# A nanobody against a DUF306 domain-containing protein

The starting design was a 114-residue nanobody modelled against a DUF306 domain-containing protein. All structures and outcomes described here were computed, so they are plausible predictions that no experiment has checked.

Target sequence: MKTIIFVMLFSVSALTACNMRKHDQSAQKLTGQWELNYITGPRIAFNGLYPNAKPIINFKENPEEINGNTSCNGFSCKLTIDGNKMTIAEPGPMTMRYCEGGGEKVFLDMLKKVNAYEVKENTLTMLQGDLPLMRFTKK

Starting nanobody: QVQLQESGGGLVQAGGSLRLSCAASGSLGSINDMGWYRQAPGKQREFVAISWDDSTYYAGSVKGRFTISRDNAKNTVYLQMNSLEPEDTAVYYCNVRDDYGKYWGQGTQVTVSA

Modelled complex:
């Protein structure tokens, strides 16, 4: 009961401070787990790159780091966010399983190119300038 | 197996308009995205516009002047190009991506004279 009342109060506030809330809410909306469902660049289509497990990224509140799975190995990267700008550093420690198909390399290579993001409902899009590179759905 | 038929290129004066079309046919899966890239002489191929799901994205240099649209029943993507500038001169390539692969058209020349 108390949680429902709290949620309703926040939704009213969002309508009156659109510009400020857009900036804050963009970063807050990242929190959670995201599953990849689109990646640009390679000739091999998405289902060919990721026939079984799909890459996953986790964001904590006020994140300075992301972690997840490349579809094959676990990974973590340092993260810098400034407004809609996003920079993802080279991966830190990873598990070292051998992975067929190249999906892991494609995913990690695309993370390096990301310099911006947008969140729209349950969709996270990572971009290089104006070009969408990857799209994720919130889990 | 998949064929892309581009059309609508040509010569136009600055300030003019052109509409490019690209029809995809053959053994297509579900189309994920359709888009346009261009390559000017001596330059690398660059992103122009892409349409996927309910979203469209444009290069900054064409925003407000170009409009991408799709006819899903005909598996066709269009690029309406308005307020053309000499710097828009390039070969324009259609790109289509489905469940099975990524396909490129042979390109159509757009030439904008001063």
């Amino acid at each position: 009961m108390k949680t429902i009342i709290f949620v309703m109060l926040f939704s009213v506030s969002a309508l009156t401070a659109c510009n400020m809330r857009k900036h804050d809410q963009s970063a807050q909306k990242l929190t959670g787990q995201w599953e990849l469902n689109y990646i640009t660049g390679p000739r091999i289509a998405f289902n060919g790159l990721y026939p079984n497990a799909k890459p996953i990224i986790n964001f904590k509140e006020n994140p300075e780091e992301i972690n997840g799975n490349t579809s094959c190995n676990g990974f973590s990267c340092k993260l810098t966010i400034d407004g809609n700008k996003m920079t993802i550093a080279e991966p830190g420690p990873m598990t070292m399983r051998y992975c067929e198909g190249g999906g892991e390399k494609v995913f990690l290579d695309m993370l390096k190119k990301v310099n911006a993001y947008e969140v729209k409902e349950n969709t996270l899009t990572m971009l290089q300038g104006d070009l969408p590179l990857m799209r994720f759905t919130k889990k | 197996q998949v064929q892309l038929q581009e059309s609508g290129g040509g010569l136009v004066q600055a300030g003019g308009s052109l509409r490019l079309s690209c029809a995809a046919s053959g053994s297509l899966g579900s189309i994920n995205d359709m888009g346009w890239y261009r390559q000017a002489p001596g330059k690398q191929r660059e992103f122009v516009a892409i349409s996927w799901d309910d979203s469209t994205y444009y290069a900054g240099s064409v925003k407000g002047r170009f409009t991408i649209s799709r006819d899903n029943a005909k598996n066709t993507v269009y690029l309406q190009m308005n307020s053309l500038e000499p710097e828009d001169t390039a070969v324009y390539y259609c790109n289509v991506r489905d469940d099975y692969g990524k396909y490129w058209g042979q390109g159509t020349q757009v030439t904008v004279s001063a």

Residues are numbered sequentially along each chain, without an antibody numbering scheme.

The nanobody lay across the target's strands and neighbouring loops. In its CDR2, I50, W52 and Y57 gathered around target P132. W52 also reached target Y38 and R135, Y57 met target T125, and D53 formed a salt bridge with target R135. From the framework, F47 rested against target D130 and L131, while the G60 backbone and K63 made polar contacts with that same aspartate. In CDR3, R97 and K102 hydrogen-bonded to the backbone of target I39 and G41, respectively, and K102 lay against target R43.

## D33E

The D33E design scored about level with the start. In CDR1, D33 had only grazed target Y38, whereas the longer glutamate lay against the ring and hydrogen-bonded to it. Elsewhere, binder K102 lost its bond to target G41, so gain and loss may have cancelled. The swap was not kept.

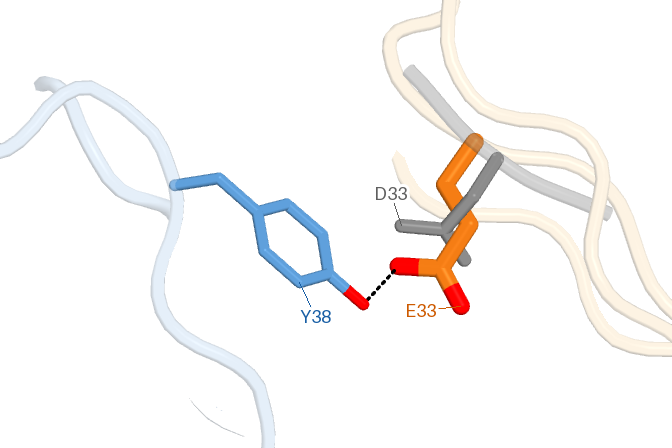
D33E beside target Y38, with the old side chain in gray, the new one in orange and target residues in blue. Each close-up shows one of several predicted models, with close polar atoms joined by dashes; a bond that most other predictions lack is treated as absent in the text.

## R97A+K102E

R97A+K102E came out behind the start in the prediction. Both CDR3 side chains had donated hydrogen bonds to the target backbone, at I39 and G41, which neither alanine nor a charged glutamate can do. The model could not place this design reliably, and the effects of the two swaps could not be separated.

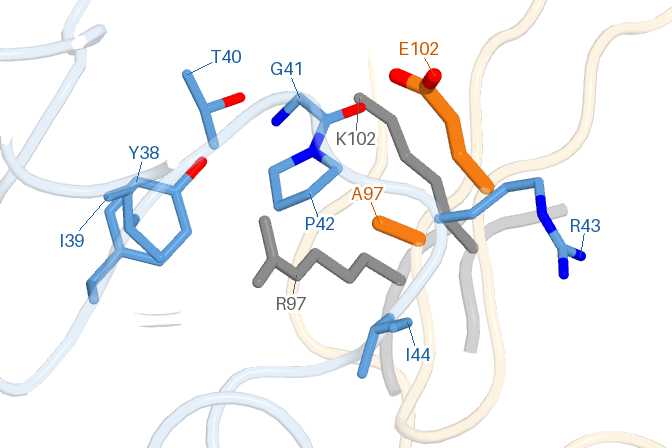
R97A+K102E and the target stretch from Y38 to I44.

## K102D

K102D alone was a better predicted binder than the start and became the best design so far. The lysine had bonded to target G41 and lain against target R43, while the short aspartate merely brushed both. Replacing a positive charge near an arginine with a negative one plausibly relieved repulsion, although no salt bridge appeared there. Elsewhere, binder N32 came against target Y38, and binder D53 lost its salt bridge to target R135.

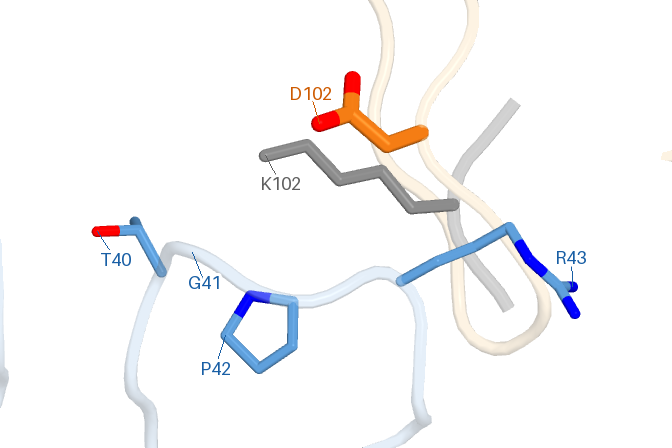
K102D near target T40, G41, P42 and R43.

## D33T+D102S

D33T+D102S scored below the K102D design. There, binder D33 had hydrogen-bonded to target Y38; threonine offered only nonpolar contact. Serine stayed at the fringe of target R43 but lacked the complementary charge. Binder D53, Y57 and R97 gained polar contacts, while W52 drew away from target T40, P132 and L133. Either swap could have been responsible for the decline.

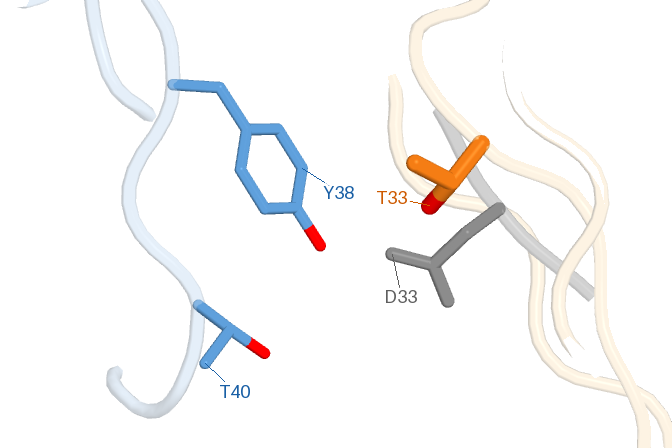
D33T with target Y38 and T40.

## A59S

A59S was a poorer predicted binder than the best design so far. Alanine and serine at this CDR2 position both made only marginal contact with target D130, and the added hydroxyl found no bond across the interface. The contacts did not explain the drop.

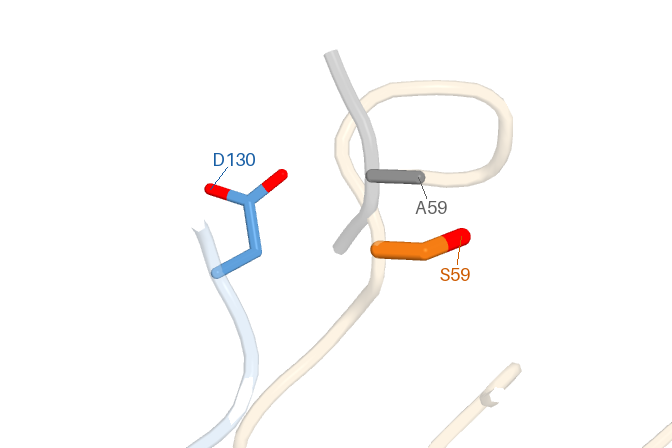
A59S next to target D130.

## W52T+Y58H

W52T+Y58H fell far behind in the prediction. Binder W52 had spread over target Y38, T40 and the stretch from P132 to R135, whereas binder Y58 only skimmed target D130. No dependable placement emerged for the variant. Losing the broad aromatic surface seems the likelier cause, though neither swap was tested alone.

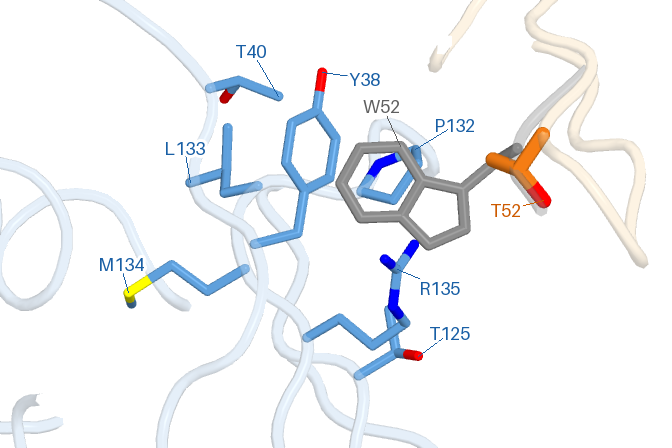
W52T, laid onto the earlier design's pose, among target Y38, T40, P132 and R135.

## A59R

With A59R, the design scored far below the best so far. An arginine near target D130 might suggest a salt bridge, but it stayed as peripheral as the alanine. Binder Y57 and R97 gained bonds to target T125 and I39, while N32 left target Y38 and W52 left target T40 and P132. Taken with A59S, this suggests that larger or more polar side chains here disturb how the nanobody sits.

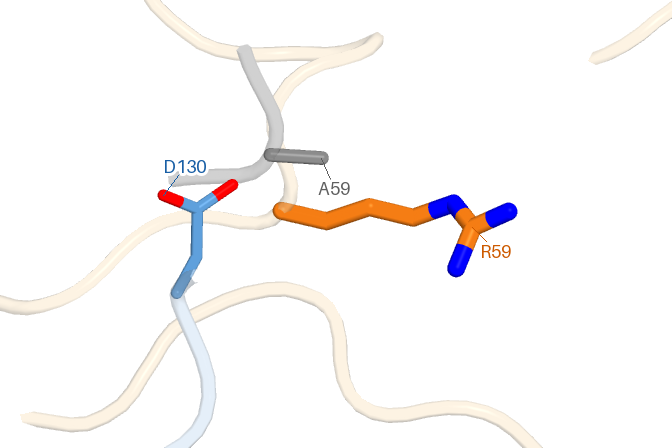
A59R next to target D130.

## N32S+R97Y

The prediction put N32S+R97Y far behind the best design so far. N32 in CDR1 had lain against target Y38, and R97 in CDR3 against target T40. The swaps shortened the first side chain and replaced the second, flexible and charged, with a rigid ring. The modelled complex was too uncertain to show which mattered.

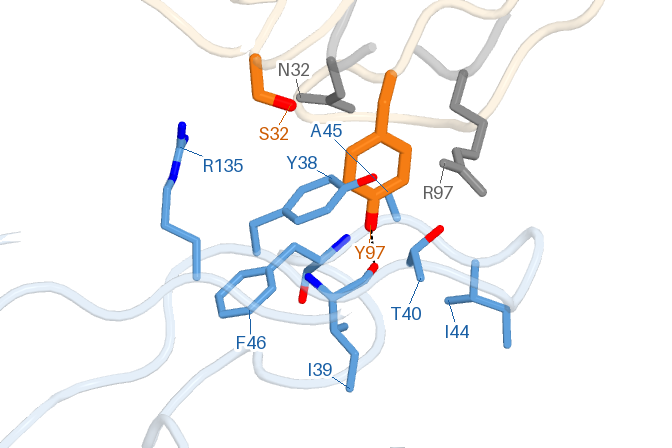
N32S+R97Y with target Y38, I39, T40 and F46.

## N32I

N32I was a much poorer predicted binder than the K102D design. Isoleucine touched target Y38 just as asparagine had, and binder R97 regained its bond to target I39. However, binder W52 lost contact with target T40, L133 and M134. The branched side chain may have altered CDR1 and the seating of the tryptophan.

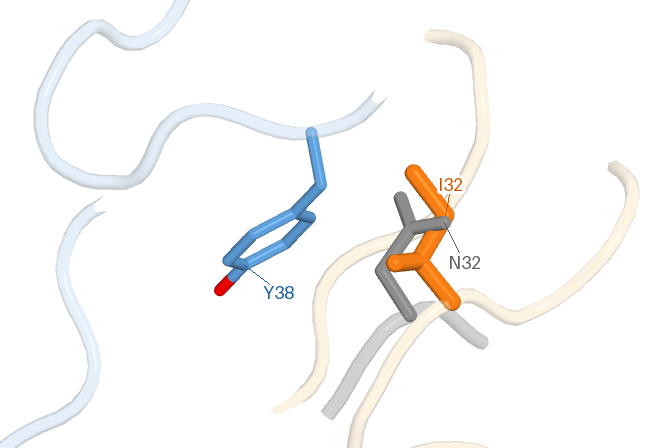
N32I beside target Y38.

## D53Y+G101Q

D53Y+G101Q also scored far below the best design so far. Binder D53 had rested against target R135, and binder G101 had been just within reach of target R43. Both swaps added bulk near an arginine, and one removed a complementary charge. With no trustworthy model of the complex, crowding and lost attraction remained conjectures.

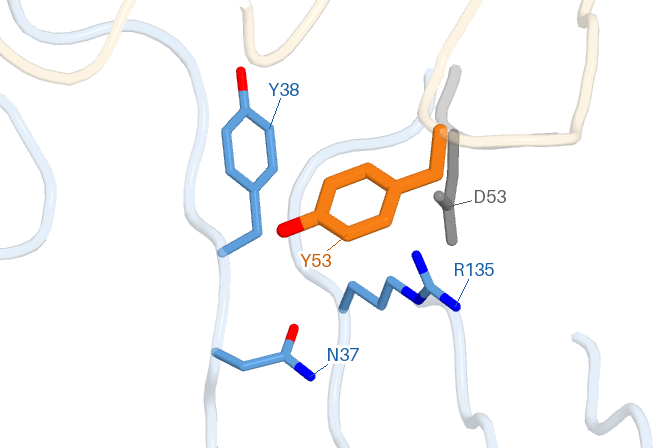
D53Y with target N37, Y38 and R135.

## D33E+W52F

D33E+W52F came out far behind the K102D design in the prediction. Glutamate kept the hydrogen bond to target Y38 and also pressed against its ring. Phenylalanine retained target Y38 and R135 but gave up the tryptophan's other partners, including target P132. Binder N32 left target Y38, and new bonds from binder R97 and D99 to target I39 and N47 evidently did not compensate.

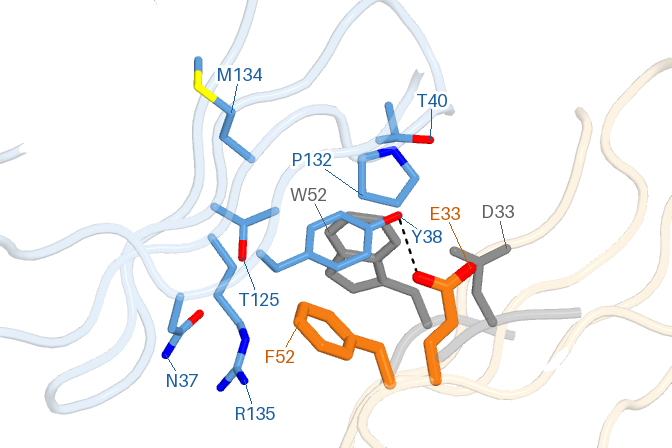
D33E+W52F among target Y38, T40, P132 and R135.

## W52M+S55W

W52M+S55W was a far poorer predicted binder than the best design so far. Methionine still reached target Y38, P132 and R135, though without a flat ring. Also in CDR2, tryptophan covered target K120 and R135, where serine had only brushed the lysine. Binder N32 lost its contact with target Y38 and binder D33 its hydrogen bond. Either the missing ring or the new bulk could have been the cost.

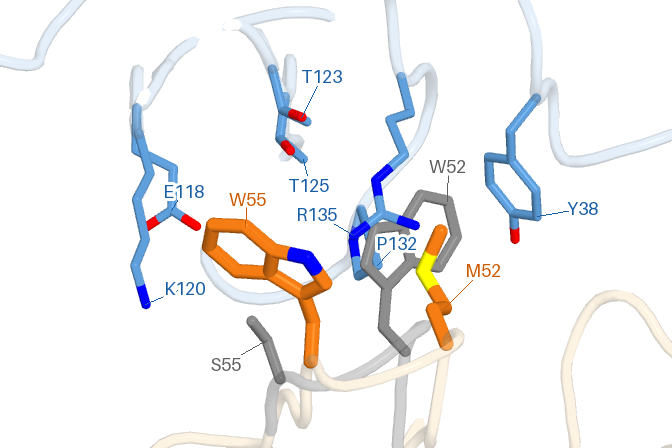
W52M+S55W with target Y38, K120, P132 and R135.

## W52F

On its own, W52F scored above the K102D design and was carried forward. The smaller ring gave up target T40, L133 and M134 but held Y38, P132 and R135. Binder D54 gained a salt bridge to target R135, although binder N32 and D33 loosened from target Y38. A compact aromatic may have let CDR2 settle more favorably.

This design differed from D33E+W52F only at binder position 33. Glutamate there, neutral in the starting design, was therefore strongly unfavorable alongside F52, perhaps because both side chains competed for room at target Y38.

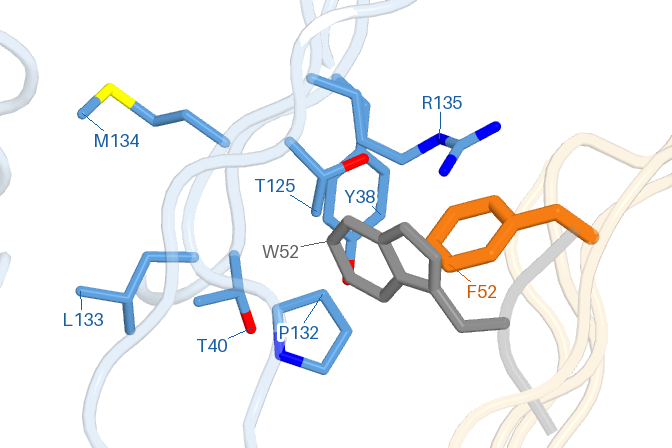
W52F among target Y38, T40, P132 and R135.

## R97Q

R97Q came out behind the new best design in the prediction. Arginine had hydrogen-bonded to target T40, while the shorter, neutral glutamine only grazed target Y38. Binder D33 and I50 gained contact with that tyrosine, and binder F47 shifted from target D130 to P132. The arginine's reach to the target segment around I39 and T40 appeared to be worth more than these additions.

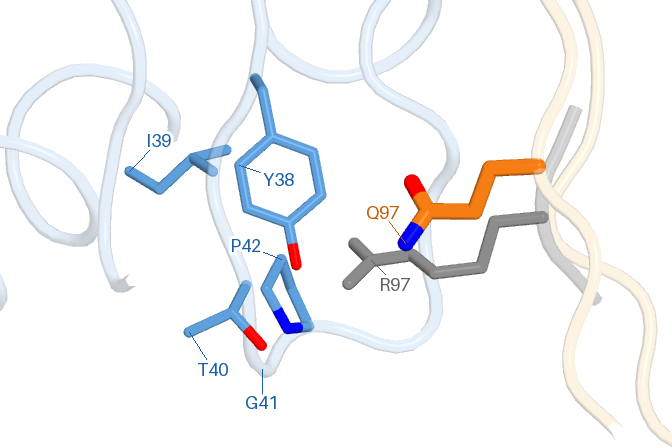
R97Q and the target stretch from Y38 to P42.

## D33V+D99G

D33V+D99G was a better predicted binder than the design carrying K102D and W52F, and both swaps were kept. Valine laid a small nonpolar surface against target Y38, which the aspartate had scarcely reached. In CDR3, D99 had leaned on target N47; glycine instead hydrogen-bonded to it through the main chain, including a backbone-to-backbone bond. Having no side chain probably allowed the closer approach. The gain belongs to the pair, since neither swap was isolated.

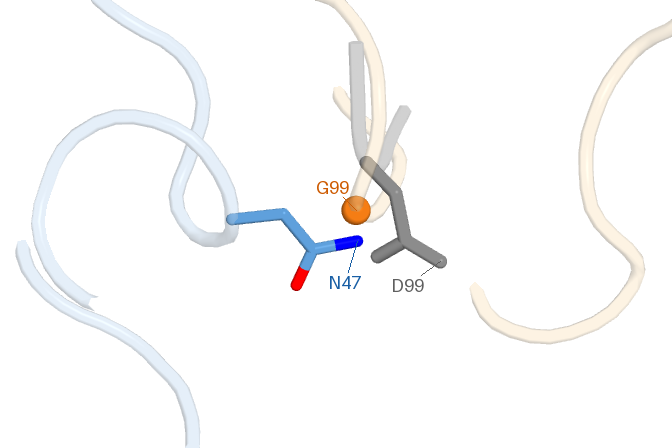
D99G beside target N47.

## I50Q

I50Q scored far below the best design so far. Like isoleucine, glutamine touched target P132, and it added hydrogen bonds to target Y38 and R135. But binder F52 lost target Y38 and P132, and binder D54 lost its salt bridge to target R135. The polar amide seems to have disrupted a nonpolar cluster that mattered more than the new bonds.

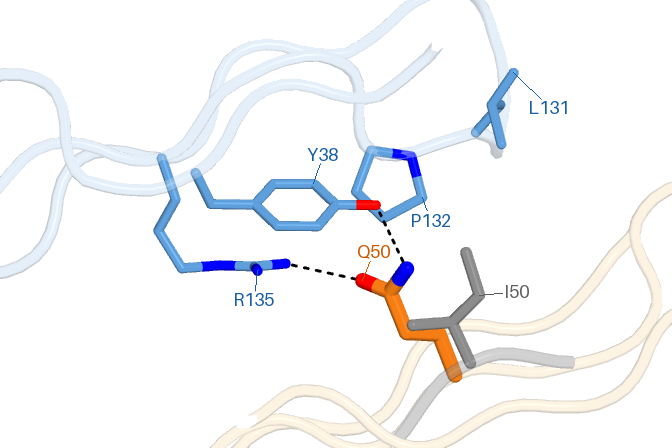
I50Q among target Y38, L131, P132 and R135.

## F52Y+Y58R

In the prediction, F52Y+Y58R finished far behind the best design so far. Tyrosine hydrogen-bonded to target N37 and, through a backbone contact, to target R135, but abandoned the phenylalanine's contacts with target Y38 and P132. Binder D54 and S55 lost their bonds to target R135. Arginine at binder position 58 remained as marginal to target D130 as tyrosine had been. The hydroxyl may have pulled the ring out of place, though an effect of Y58R cannot be excluded.

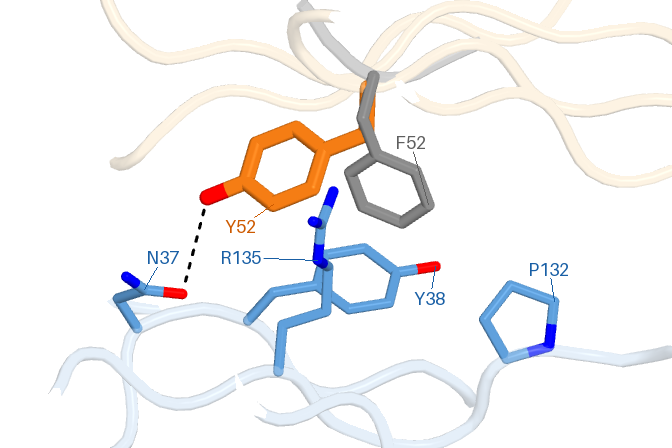
F52Y with target N37, Y38, P132 and R135.

## The final design

The best design overall carried D33V+W52F+D99G+K102D. It scored far above the start, and its interface was modelled with confidence.

Final nanobody: QVQLQESGGGLVQAGGSLRLSCAASGSLGSINVMGWYRQAPGKQREFVAISFDDSTYYAGSVKGRFTISRDNAKNTVYLQMNSLEPEDTAVYYCNVRDGYGDYWGQGTQVTVSA

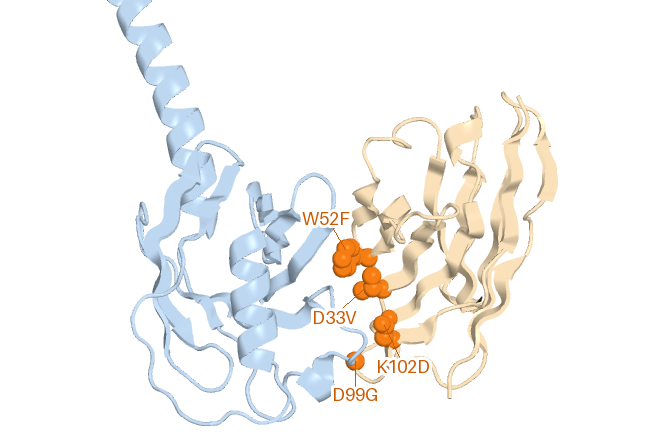
The whole final complex, with the target in pale blue, the binder in pale orange and side chains that differ from the start as orange spheres.

## What this target wants from a binder

The predictions favor a compact nonpolar cluster over target Y38 and P132, supplied by binder V33, F47, I50 and F52. Phenylalanine was preferred to tryptophan at position 52, and isoleucine to glutamine at position 50.

Polar contacts surrounded this core. Binder D54, S55 and Y57 engaged target R135, with Y57 also covering target E118, T125 and L127. Binder G60 and K63 held target D130. Most of these binder positions were not varied, so their importance is inferred from the model. In CDR3, the predictions favor a long hydrogen-bond donor at position 97 for target I39 and T40, and a short acid at position 102 near target R43, which binder W104 also touched. Glycine at position 99, tested only with V33, brought the backbone to target N47.

The predictions argue against glutamate at binder position 33 alongside F52, isoleucine at 32, and serine or arginine in place of A59. They also disfavor adding hydrogen bonds at the expense of the contacts with target Y38 and P132.